Reshaping a nanobody against a transglycosylase SLT domain

Let us begin with the surface the binder covers: a patch of helices and loops carrying aromatic rings, a pair of acidic side chains and a stretch rich in positive charge. It belongs to a transglycosylase SLT domain-containing protein from a Chloroflexota bacterium.

Here is the target: MVLAEPRLREVLRAAGWPRSELDNAVTIAFHESRWNPRAINSDDPSGGSYGLFQINGWWKYFGEDEVGERFDPVLAVRPLYNARYALRIWRKSGWKPWSTKRFI

And here is the starting binder, a nanobody of 124 residues: QVQLQESGGGLVQAGESLRLSCAASGGTLSGGASGWFRQAPGKEREFVASISSSGRTTYAMDFVKGRFTISRDNSKNTLYLQMNSLKPEDTAVYYCAAPLLVTEDGDEFFYPYWGQGTQVTVSS

Computed backbone of the complex, before any changes:
């Protein structure tokens, strides 16, 4: 269930992450989910935080307007989907949405 | 210290108006989309209205068509919901949600926050 690092890197490349950010993305995903694509933290009114990058369910409501695609929490446990959505957020805001950026 | 604080709720008669405010403190509201939600007892929380980072507004069609207006005043760090022609069916706790830009030790973070809610009760 938990990904090994080479597999995570394959997922990140397939999602389209730039090479310059792969090490950062690996580190963020570790501190967010321990590379567990099924990690869910369901502790707020948005429905929680989901998957490899712990994407907040808040994006279900605002994602289409802000990054061009509504976040789907049902799909969020799929490694490629989560990594692609995190890339949409990163392209808009960099690592600011992730407190775990303090580790990079 | 970082929070969203709703105000302006209360008890009103059907047909009256209320203006809800959501003031952000400890962080800056203007960096993203924000919105209003409501939850009646025994029901799921539901979307009411949103305003995007660029100012584009979206409303829940069936409940709020023509009666509610969302707005944002970035200089006051505050989100508003003007509610006109209130009906008993609008009775709920109203919540605001927004990401806030927060600075800690010289670094910027952008986190979603929810307010604690303000009760709106509309009697017939």
């Amino acid at each position: 269930m938990v990904l090994a690092e080479p597999r995570l890197r394959e997922v990140l490349r397939a999602a389209g992450w730039p090479r310059s950010e792969l090490d950062n993305a690996v580190t963020i995903a570790f501190h967010e989910s321990r590379w567990n694509p099924r990690a869910i933290n369901s502790d707020d009114p948005s429905g929680g935080s989901y998957g490899l990058f712990q994407i907040n369910g808040w994006w279900k409501y605002f994602g289409e307007d802000e990054v061009g695609e509504r976040f789907d929490p049902v799909l969020a446990v799929r490694p490629l989907y989560n990594a692609r959505y995190a890339l949409r957020i990163w392209r808009k805001s960099g690592w600011k949405p992730w407190s775990t950026k303090r580790f990079i | 210290q970082v929070q969203l604080q709703e105000s302006g709720g209360g008890l009103v008669q059907a047909g009256e108006s209320l203006r809800l405010s959501c003031a952000a403190s400890g962080g800056t509201l203007s960096g993203g989309a924000s919105g209003w939600f409501r939850q009646a007892p025994g029901k799921e929380r539901e979307f009411v209205a949103s305003i995007s980072s660029s100012g584009r507004t979206t409303y829940a069609m069936d409940f709020v068509k023509g009666r509610f207006t969302i707005s944002r005043d970035n200089s006051k760090n505050t989100l508003y919901l003007q509610m006109n022609s209130l009906k008993p069916e609008d009775t709920a706790v109203y919540y605001c949600a927004a990401p806030l830009l927060v600075t800690e030790d010289g670094d910027e973070f952008f986190y979603p926050y929810w307010g604690q809610g303000t009760q709106v009760t509309v009697s017939s």

Numbering runs sequentially along each chain, with no antibody scheme. All structures and binding effects here are inferred by computation, not observed. Each candidate makes changes to the working design, meaning the best binder so far, and is compared with it.

We first change serine 53 to tyrosine and phenylalanine 109 to tryptophan. Ser53, in the CDR2 loop, hydrogen-bonds to target Glu66, while Phe109, in CDR3, rests on target Ser99 and Lys101. Carrying these, the binder is probably far weaker. No reliable binding arrangement emerges, so contacts cannot tell us why.

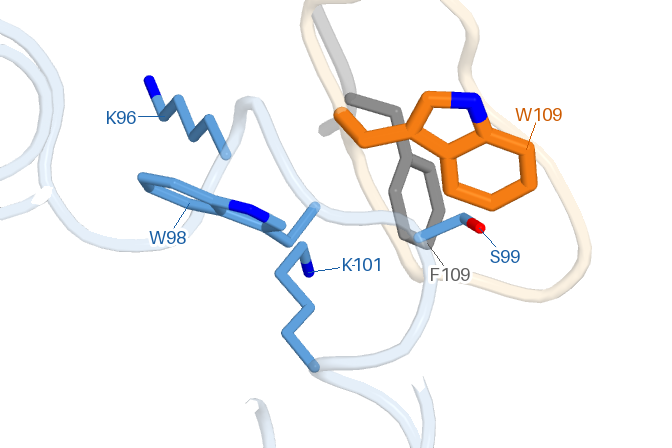
Phenylalanine 109 to tryptophan, with the old side chain gray, the new one orange, and target Lys96, Trp98, Ser99 and Lys101 blue. Here and below, any dashes link polar atoms that lie close in one sampled model; the text counts only contacts that most of the models share.

Next come alanine 33 to proline, in CDR1, and proline 99 to arginine, in CDR3. Ala33 touches target Phe62 and Glu66, and Pro99 touches target Trp58. With these installed, the binder is expected to prove superior, and it becomes the working design. Both positions keep their partners, while Pro33 adds target Trp58 and Arg99 adds Trp59. Fuller coverage of the aromatic rings may explain the pair's gain.

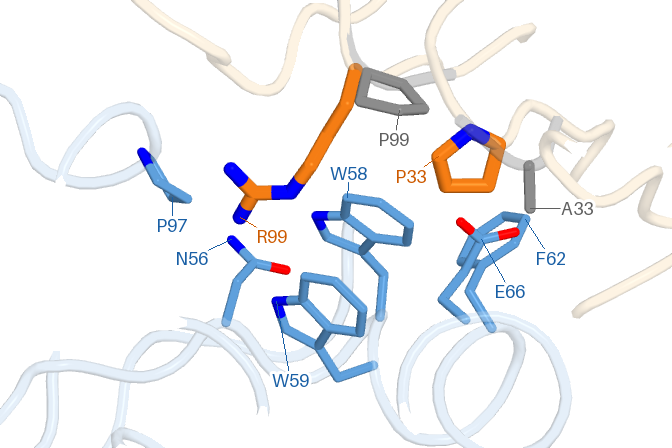
Alanine 33 to proline and proline 99 to arginine, with target Trp58, Trp59, Phe62 and Glu66.

Now take phenylalanine 110 to tyrosine and tyrosine 111 to valine, both in CDR3. Phe110 lies against target Lys96 and Pro97, sharing a backbone hydrogen bond with the lysine, and Tyr111 meets target Ser99. Assuming the binder acquires both, the complex is predicted to be much less stable. Tyr110 keeps only the Lys96 contacts, Val111 has no lasting partner, and binder Asp107 loses its salt bridge to target Lys101, suggesting a loosened loop.

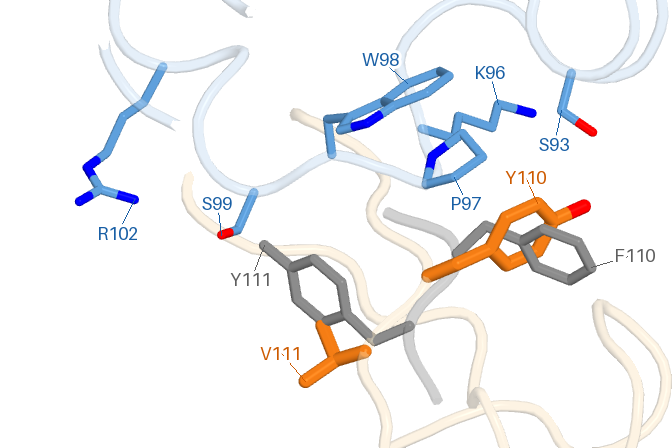
Phenylalanine 110 to tyrosine and tyrosine 111 to valine, with target Lys96, Pro97 and Ser99.

Another candidate changes serine 53 to asparagine and glutamate 104 to leucine. Ser53 bonds to target Glu66, whereas Glu104, in CDR3, has no consistent contact. These changes greatly weaken predicted binding. Neither new residue engages the target. The lost hydrogen bonds are a plausible cause, even though binder Arg99 now pairs with Glu66.

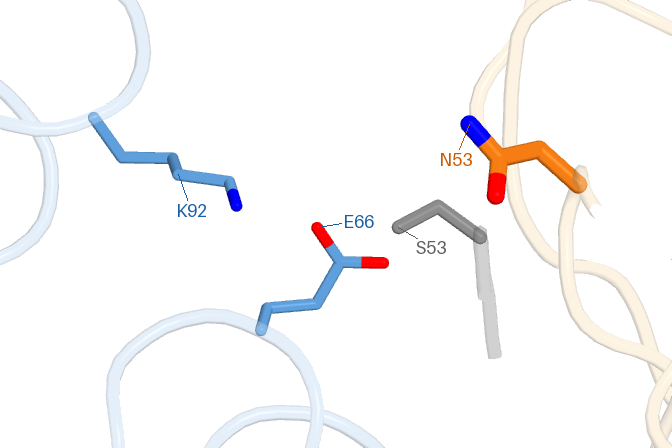
Serine 53 to asparagine, with target Glu66 and Lys92.

Consider arginine 99 to tyrosine with phenylalanine 110 to glutamate. Arg99 touches target Trp58 and Trp59, and Phe110 holds target Lys96 and Pro97. With this pair, computed binding comes out far weaker. The binder cannot be placed with confidence, leaving the cause open.

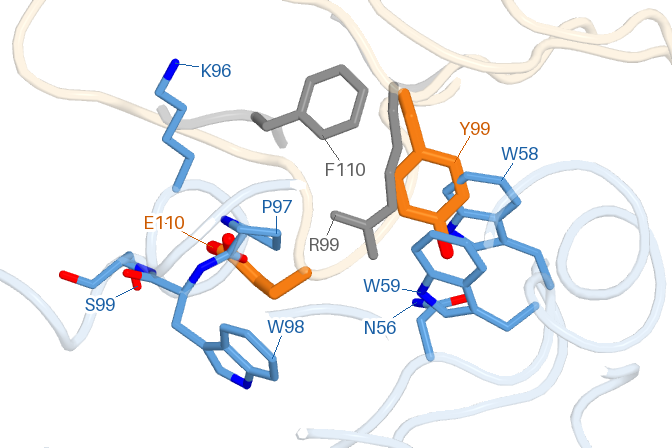
Arginine 99 to tyrosine and phenylalanine 110 to glutamate, overlaid on the earlier pose, with target Trp58, Trp59, Lys96 and Pro97.

We turn to serine 53 to arginine and phenylalanine 109 to tryptophan. The serine bonds to target Glu66, and the phenylalanine covers target Ser99 and Lys101. Carrying both, the binder forms a much weaker modelled interaction. Trp109 retains those partners, but Arg53 has none. Opposite charge alone apparently cannot replace a small residue's well-placed hydrogen bonds, though the tryptophan may share the blame.

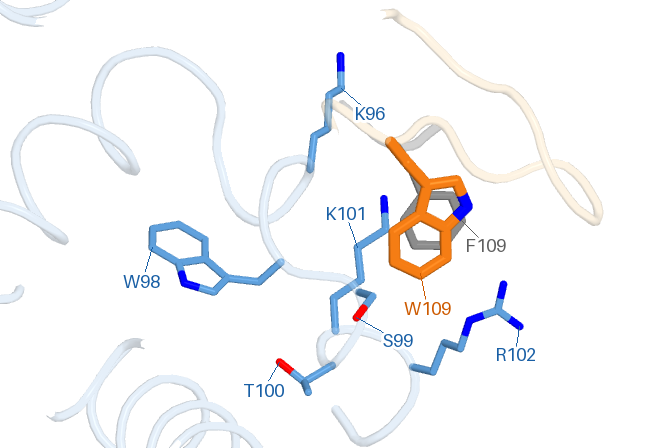
Phenylalanine 109 to tryptophan, with target Trp98, Ser99, Lys101 and Arg102.

Next are arginine 99 to lysine and phenylalanine 109 to glutamine. Arg99 lies on the target's Trp58 and Trp59, Phe109 on its Ser99 and Lys101. So changed, the binder is probably far weaker. Lysine preserves the charge, but there is no dependable structure to show what fails.

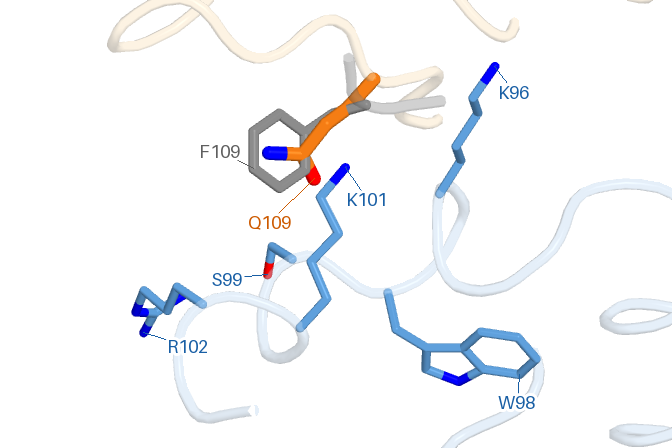
Phenylalanine 109 to glutamine, with target Ser99, Lys101 and Arg102.

Now we change serine 52 to threonine, in CDR2, and proline 112 to tyrosine, in CDR3. Ser52 grazes target Asp65 and Glu66, and Pro112 touches target Trp58. With these installed, the binder is predicted to prove superior, and we carry both forward. Thr52 remains peripheral, while Tyr112 spans target Trp58, Trp59 and Pro97. Its broad ring seems suited to that surface, although neither change is tested alone.

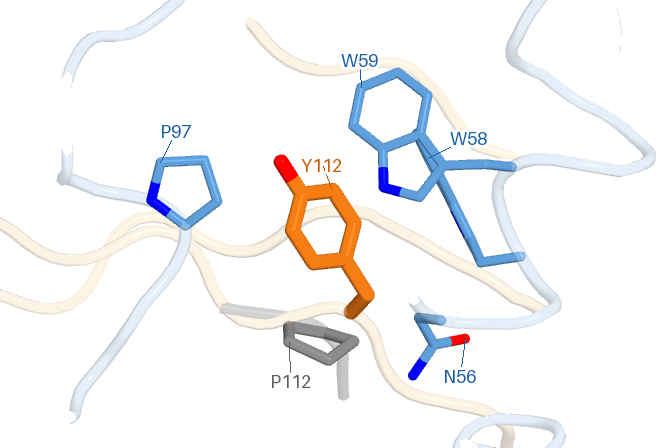
Proline 112 to tyrosine, with target Trp58, Trp59 and Pro97.

The following candidate takes phenylalanine 109 to tyrosine and tyrosine 112 to proline. Phe109 now reaches target Arg102 as well as Ser99 and Lys101, and Tyr112 covers the tryptophans and proline just named. Given both changes, the complex is expected to be much less stable. Tyr109 misses Arg102 and Pro112 makes no lasting contact, which supports a role for the ring at 112.

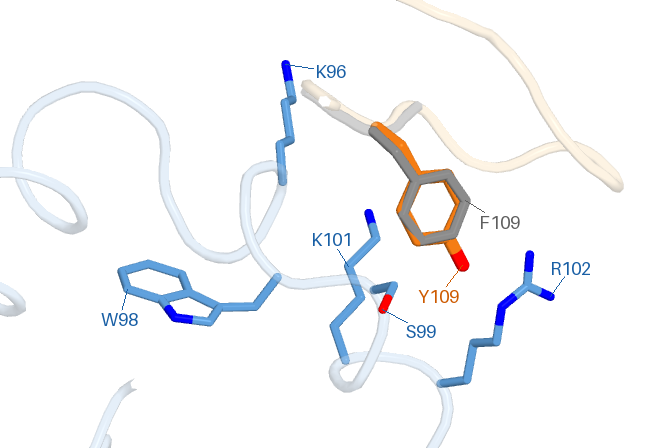
Phenylalanine 109 to tyrosine, with target Ser99, Lys101 and Arg102.

Take glutamate 108 to tryptophan and phenylalanine 109 to tryptophan. Glu108, in CDR3, forms a salt bridge with target Lys96 and a backbone hydrogen bond to Lys101, one of Phe109's three partners. The changes sharply weaken computed binding. Trp108 still touches Lys96 but loses both polar links, and Trp109 trades target Arg102 for Trp98. Bulk seems a poor substitute for charge pairing here.

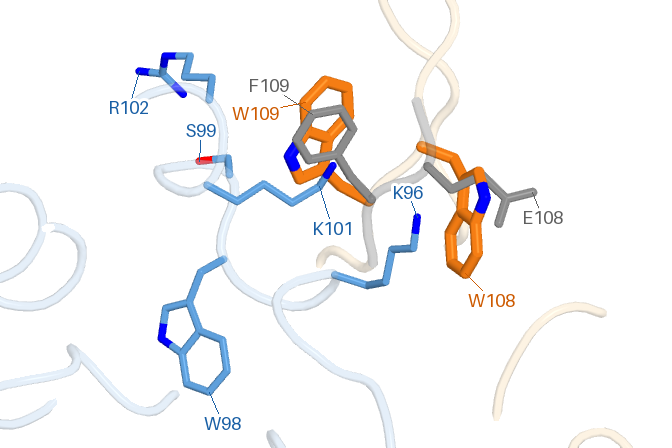
Glutamate 108 and phenylalanine 109 each to tryptophan, with target Lys96, Trp98 and Lys101.

Then come aspartate 107 to glutamate and phenylalanine 109 to valine. Asp107, in CDR3, pairs with target Lys101, and Phe109 covers target Ser99, Lys101 and Arg102. Predicted binding comes out about equal, so the working design stays. Glu107 preserves the salt bridge, while Val109 touches only Ser99. Either acid apparently serves, and the ring at 109 looks dispensable.

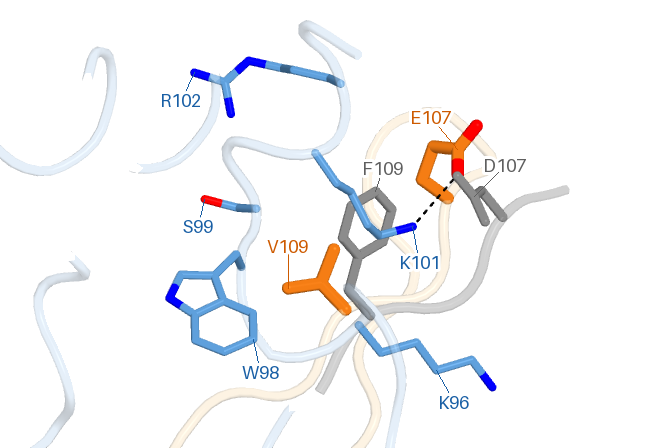
Aspartate 107 to glutamate and phenylalanine 109 to valine, with target Ser99, Lys101 and Arg102.

We next change arginine 56 to valine and phenylalanine 109 to serine. Arg56, in CDR2, forms a salt bridge with target Asp65, and Phe109 has the same three partners. This binder forms a modelled interaction that roughly matches the working design's, and is not adopted. Val56 loses contact, while Ser109 hydrogen-bonds to target Lys101. That bond may compensate, or the lost contacts may simply contribute little.

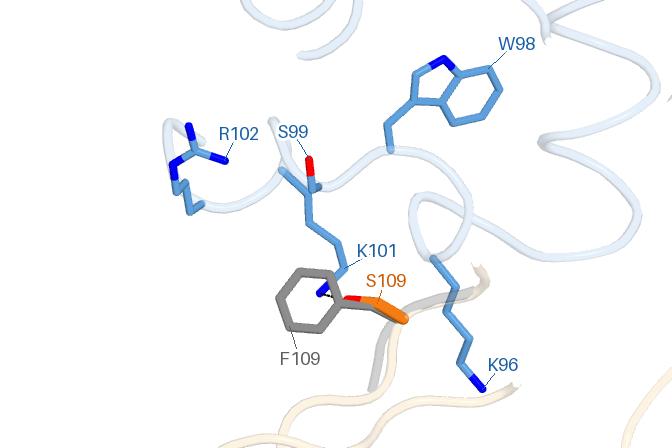
Phenylalanine 109 to serine, with target Ser99, Lys101 and Arg102.

Consider alanine 98 to phenylalanine and glutamate 104 to glutamine, both in CDR3. Ala98 brushes target Trp58, and Glu104 by now pairs with target Arg102. Carrying these, the binder is probably weaker. Phe98 still only brushes Trp58, and Gln104 loses the salt bridge. The previous two candidates lose that bridge without a net cost, so poor fit at 98 seems the likelier cause.

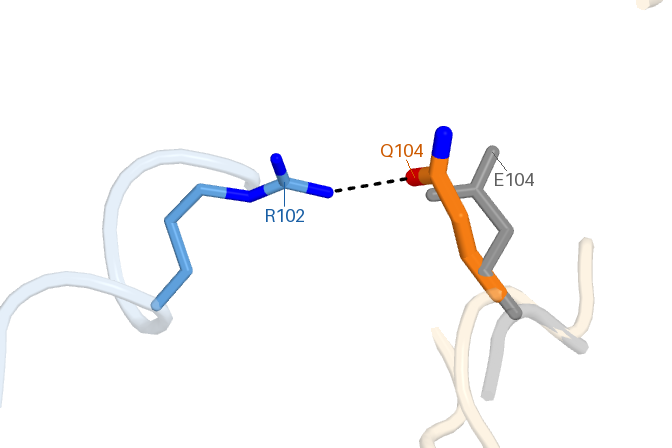
Glutamate 104 to glutamine, with target Arg102.

Now come threonine 28 to serine, in CDR1, and threonine 58 to isoleucine, in CDR2. Thr28 has no regular target partner, and Thr58 skims target Asp65. With both installed, the binder is expected to prove superior, and it becomes the working design. Ser28 remains unengaged, Ile58 settles against Asp65, and binder Ser53 gains a hydrogen bond to target Lys92. The pair may seat CDR2 more snugly.

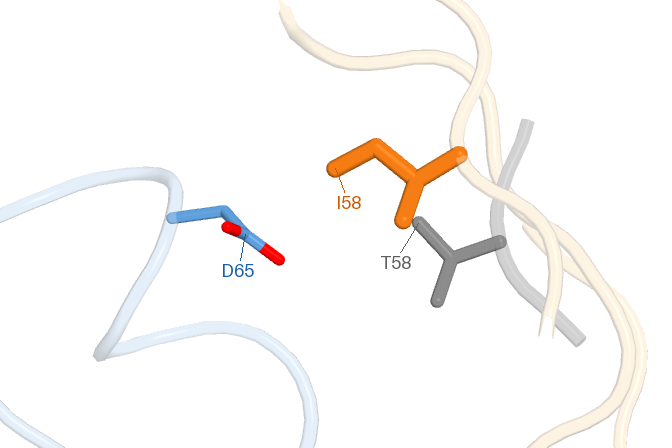
Threonine 58 to isoleucine, with target Asp65.

Another candidate changes serine 53 to aspartate and tyrosine 112 to alanine. Ser53 bonds to target Glu66 and Lys92, and Tyr112 spans target Trp58, Trp59 and Pro97. Assuming the binder acquires both, the complex is predicted to be far less stable. Asp53 puts negative charge beside Glu66, and Ala112 reaches only Trp58. Repulsion and lost packing may both contribute.

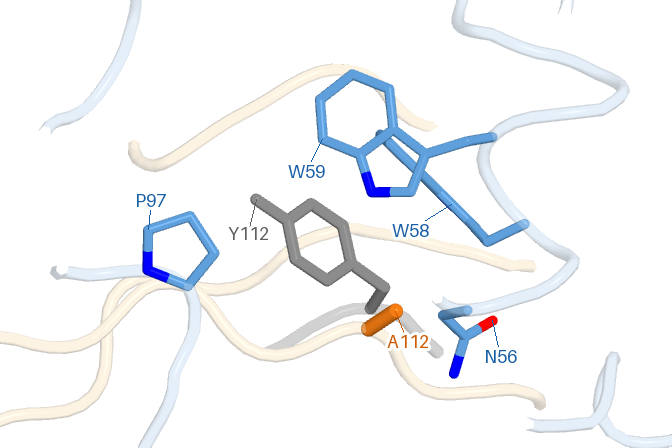
Tyrosine 112 to alanine, with target Trp58, Trp59 and Pro97.

Next are arginine 56 to phenylalanine and isoleucine 58 to valine. Arg56 now only grazes target Asp65, while Ile58 rests against it. These changes have essentially no effect on predicted binding, and we keep the working design. Phe56 has no steady partner and Val58 hardly reaches Asp65, suggesting that close contact there is optional.

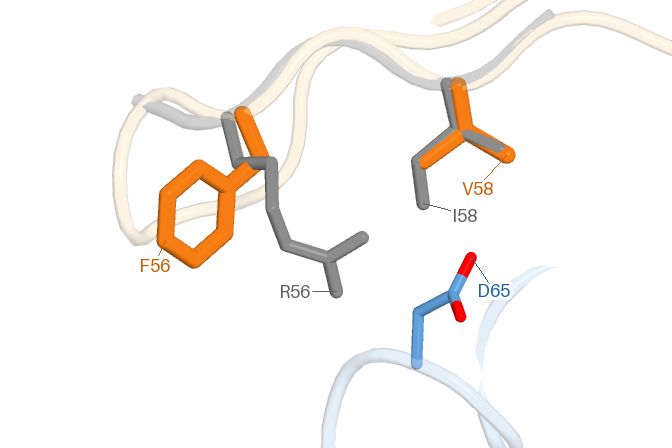
Arginine 56 to phenylalanine and isoleucine 58 to valine, with target Asp65.

Take threonine 52 to valine and alanine 98 to glycine. Thr52 lightly touches the target's Asp65 and Glu66, and Ala98 its Trp58. With these, computed binding comes out weaker. Val52 presses on Asp65, Gly98 remains marginal, and binder Ser53 loses its bond to target Lys92. Removing a hydroxyl may disturb CDR2, or glycine may make CDR3 too flexible.

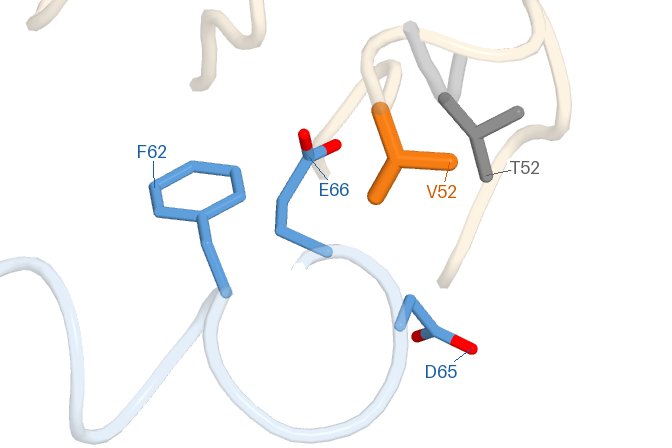
Threonine 52 to valine, with target Phe62, Asp65 and Glu66.

We also change alanine 98 to leucine and aspartate 107 to isoleucine. Ala98 skims target Trp58, and Asp107 pairs with target Lys101. Carrying both, the binder forms a far weaker predicted interaction. Leu98 adds no contact, and Ile107 lies against target Lys101 and Arg102 without balancing their charge. Binder Ser53 also loses its bonds to target Glu66, so the disruption may extend across the interface.

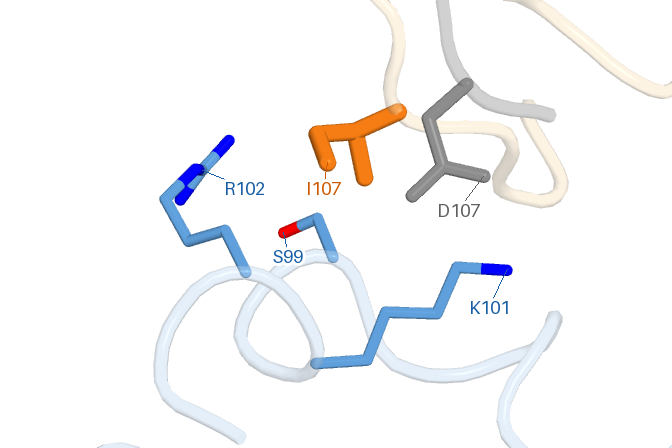
Aspartate 107 to isoleucine, with target Ser99, Lys101 and Arg102.

The best design overall thus carries threonine 28 to serine, alanine 33 to proline, serine 52 to threonine, threonine 58 to isoleucine, proline 99 to arginine and proline 112 to tyrosine. It is predicted to bind far better than the starting nanobody, with a confidently modelled interface.

Here is its sequence: QVQLQESGGGLVQAGESLRLSCAASGGSLSGGPSGWFRQAPGKEREFVASITSSGRTIYAMDFVKGRFTISRDNSKNTLYLQMNSLKPEDTAVYYCAARLLVTEDGDEFFYYYWGQGTQVTVSS

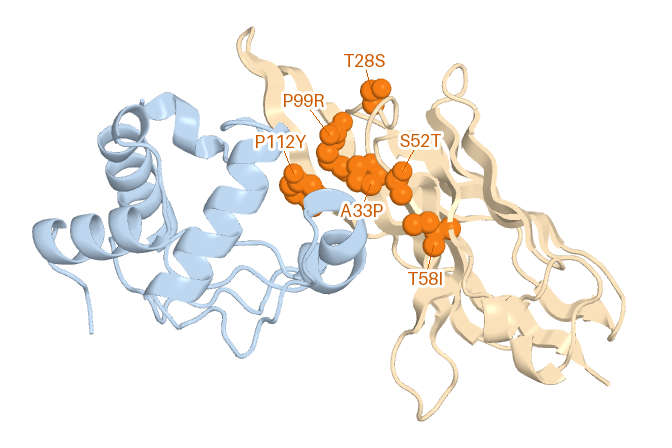
The whole final complex, with the target pale blue, the binder pale orange, and side chains that differ from the start as orange spheres.

So what does this target want? Because the changes come in pairs, individual preferences remain inferences. The predictions favor broad coverage of target Trp58, Trp59, Tyr61 and Phe62. The binder supplies it with a compact proline at 33, a long arginine at 99 and an aromatic ring at 112, supported by Ala97 and framework Phe37 and Trp114.

They also favor a small hydrogen-bonding serine at binder position 53, facing target Glu66 and Lys92, and acids at 107 and 108, facing target Lys101 and Lys96 respectively. Binder Phe110, with its ring packing and backbone bond to target Lys96, is best kept together with its neighbour Tyr111.

There is more freedom at binder positions 56 and 58, and at 109, which accepts valine or serine, although every candidate with a larger ring or glutamine there fares much worse. The predictions argue against replacing the binder's Ser53 or Ala98, shrinking its Tyr112, or trading the acids at 107 and 108 for hydrophobic bulk.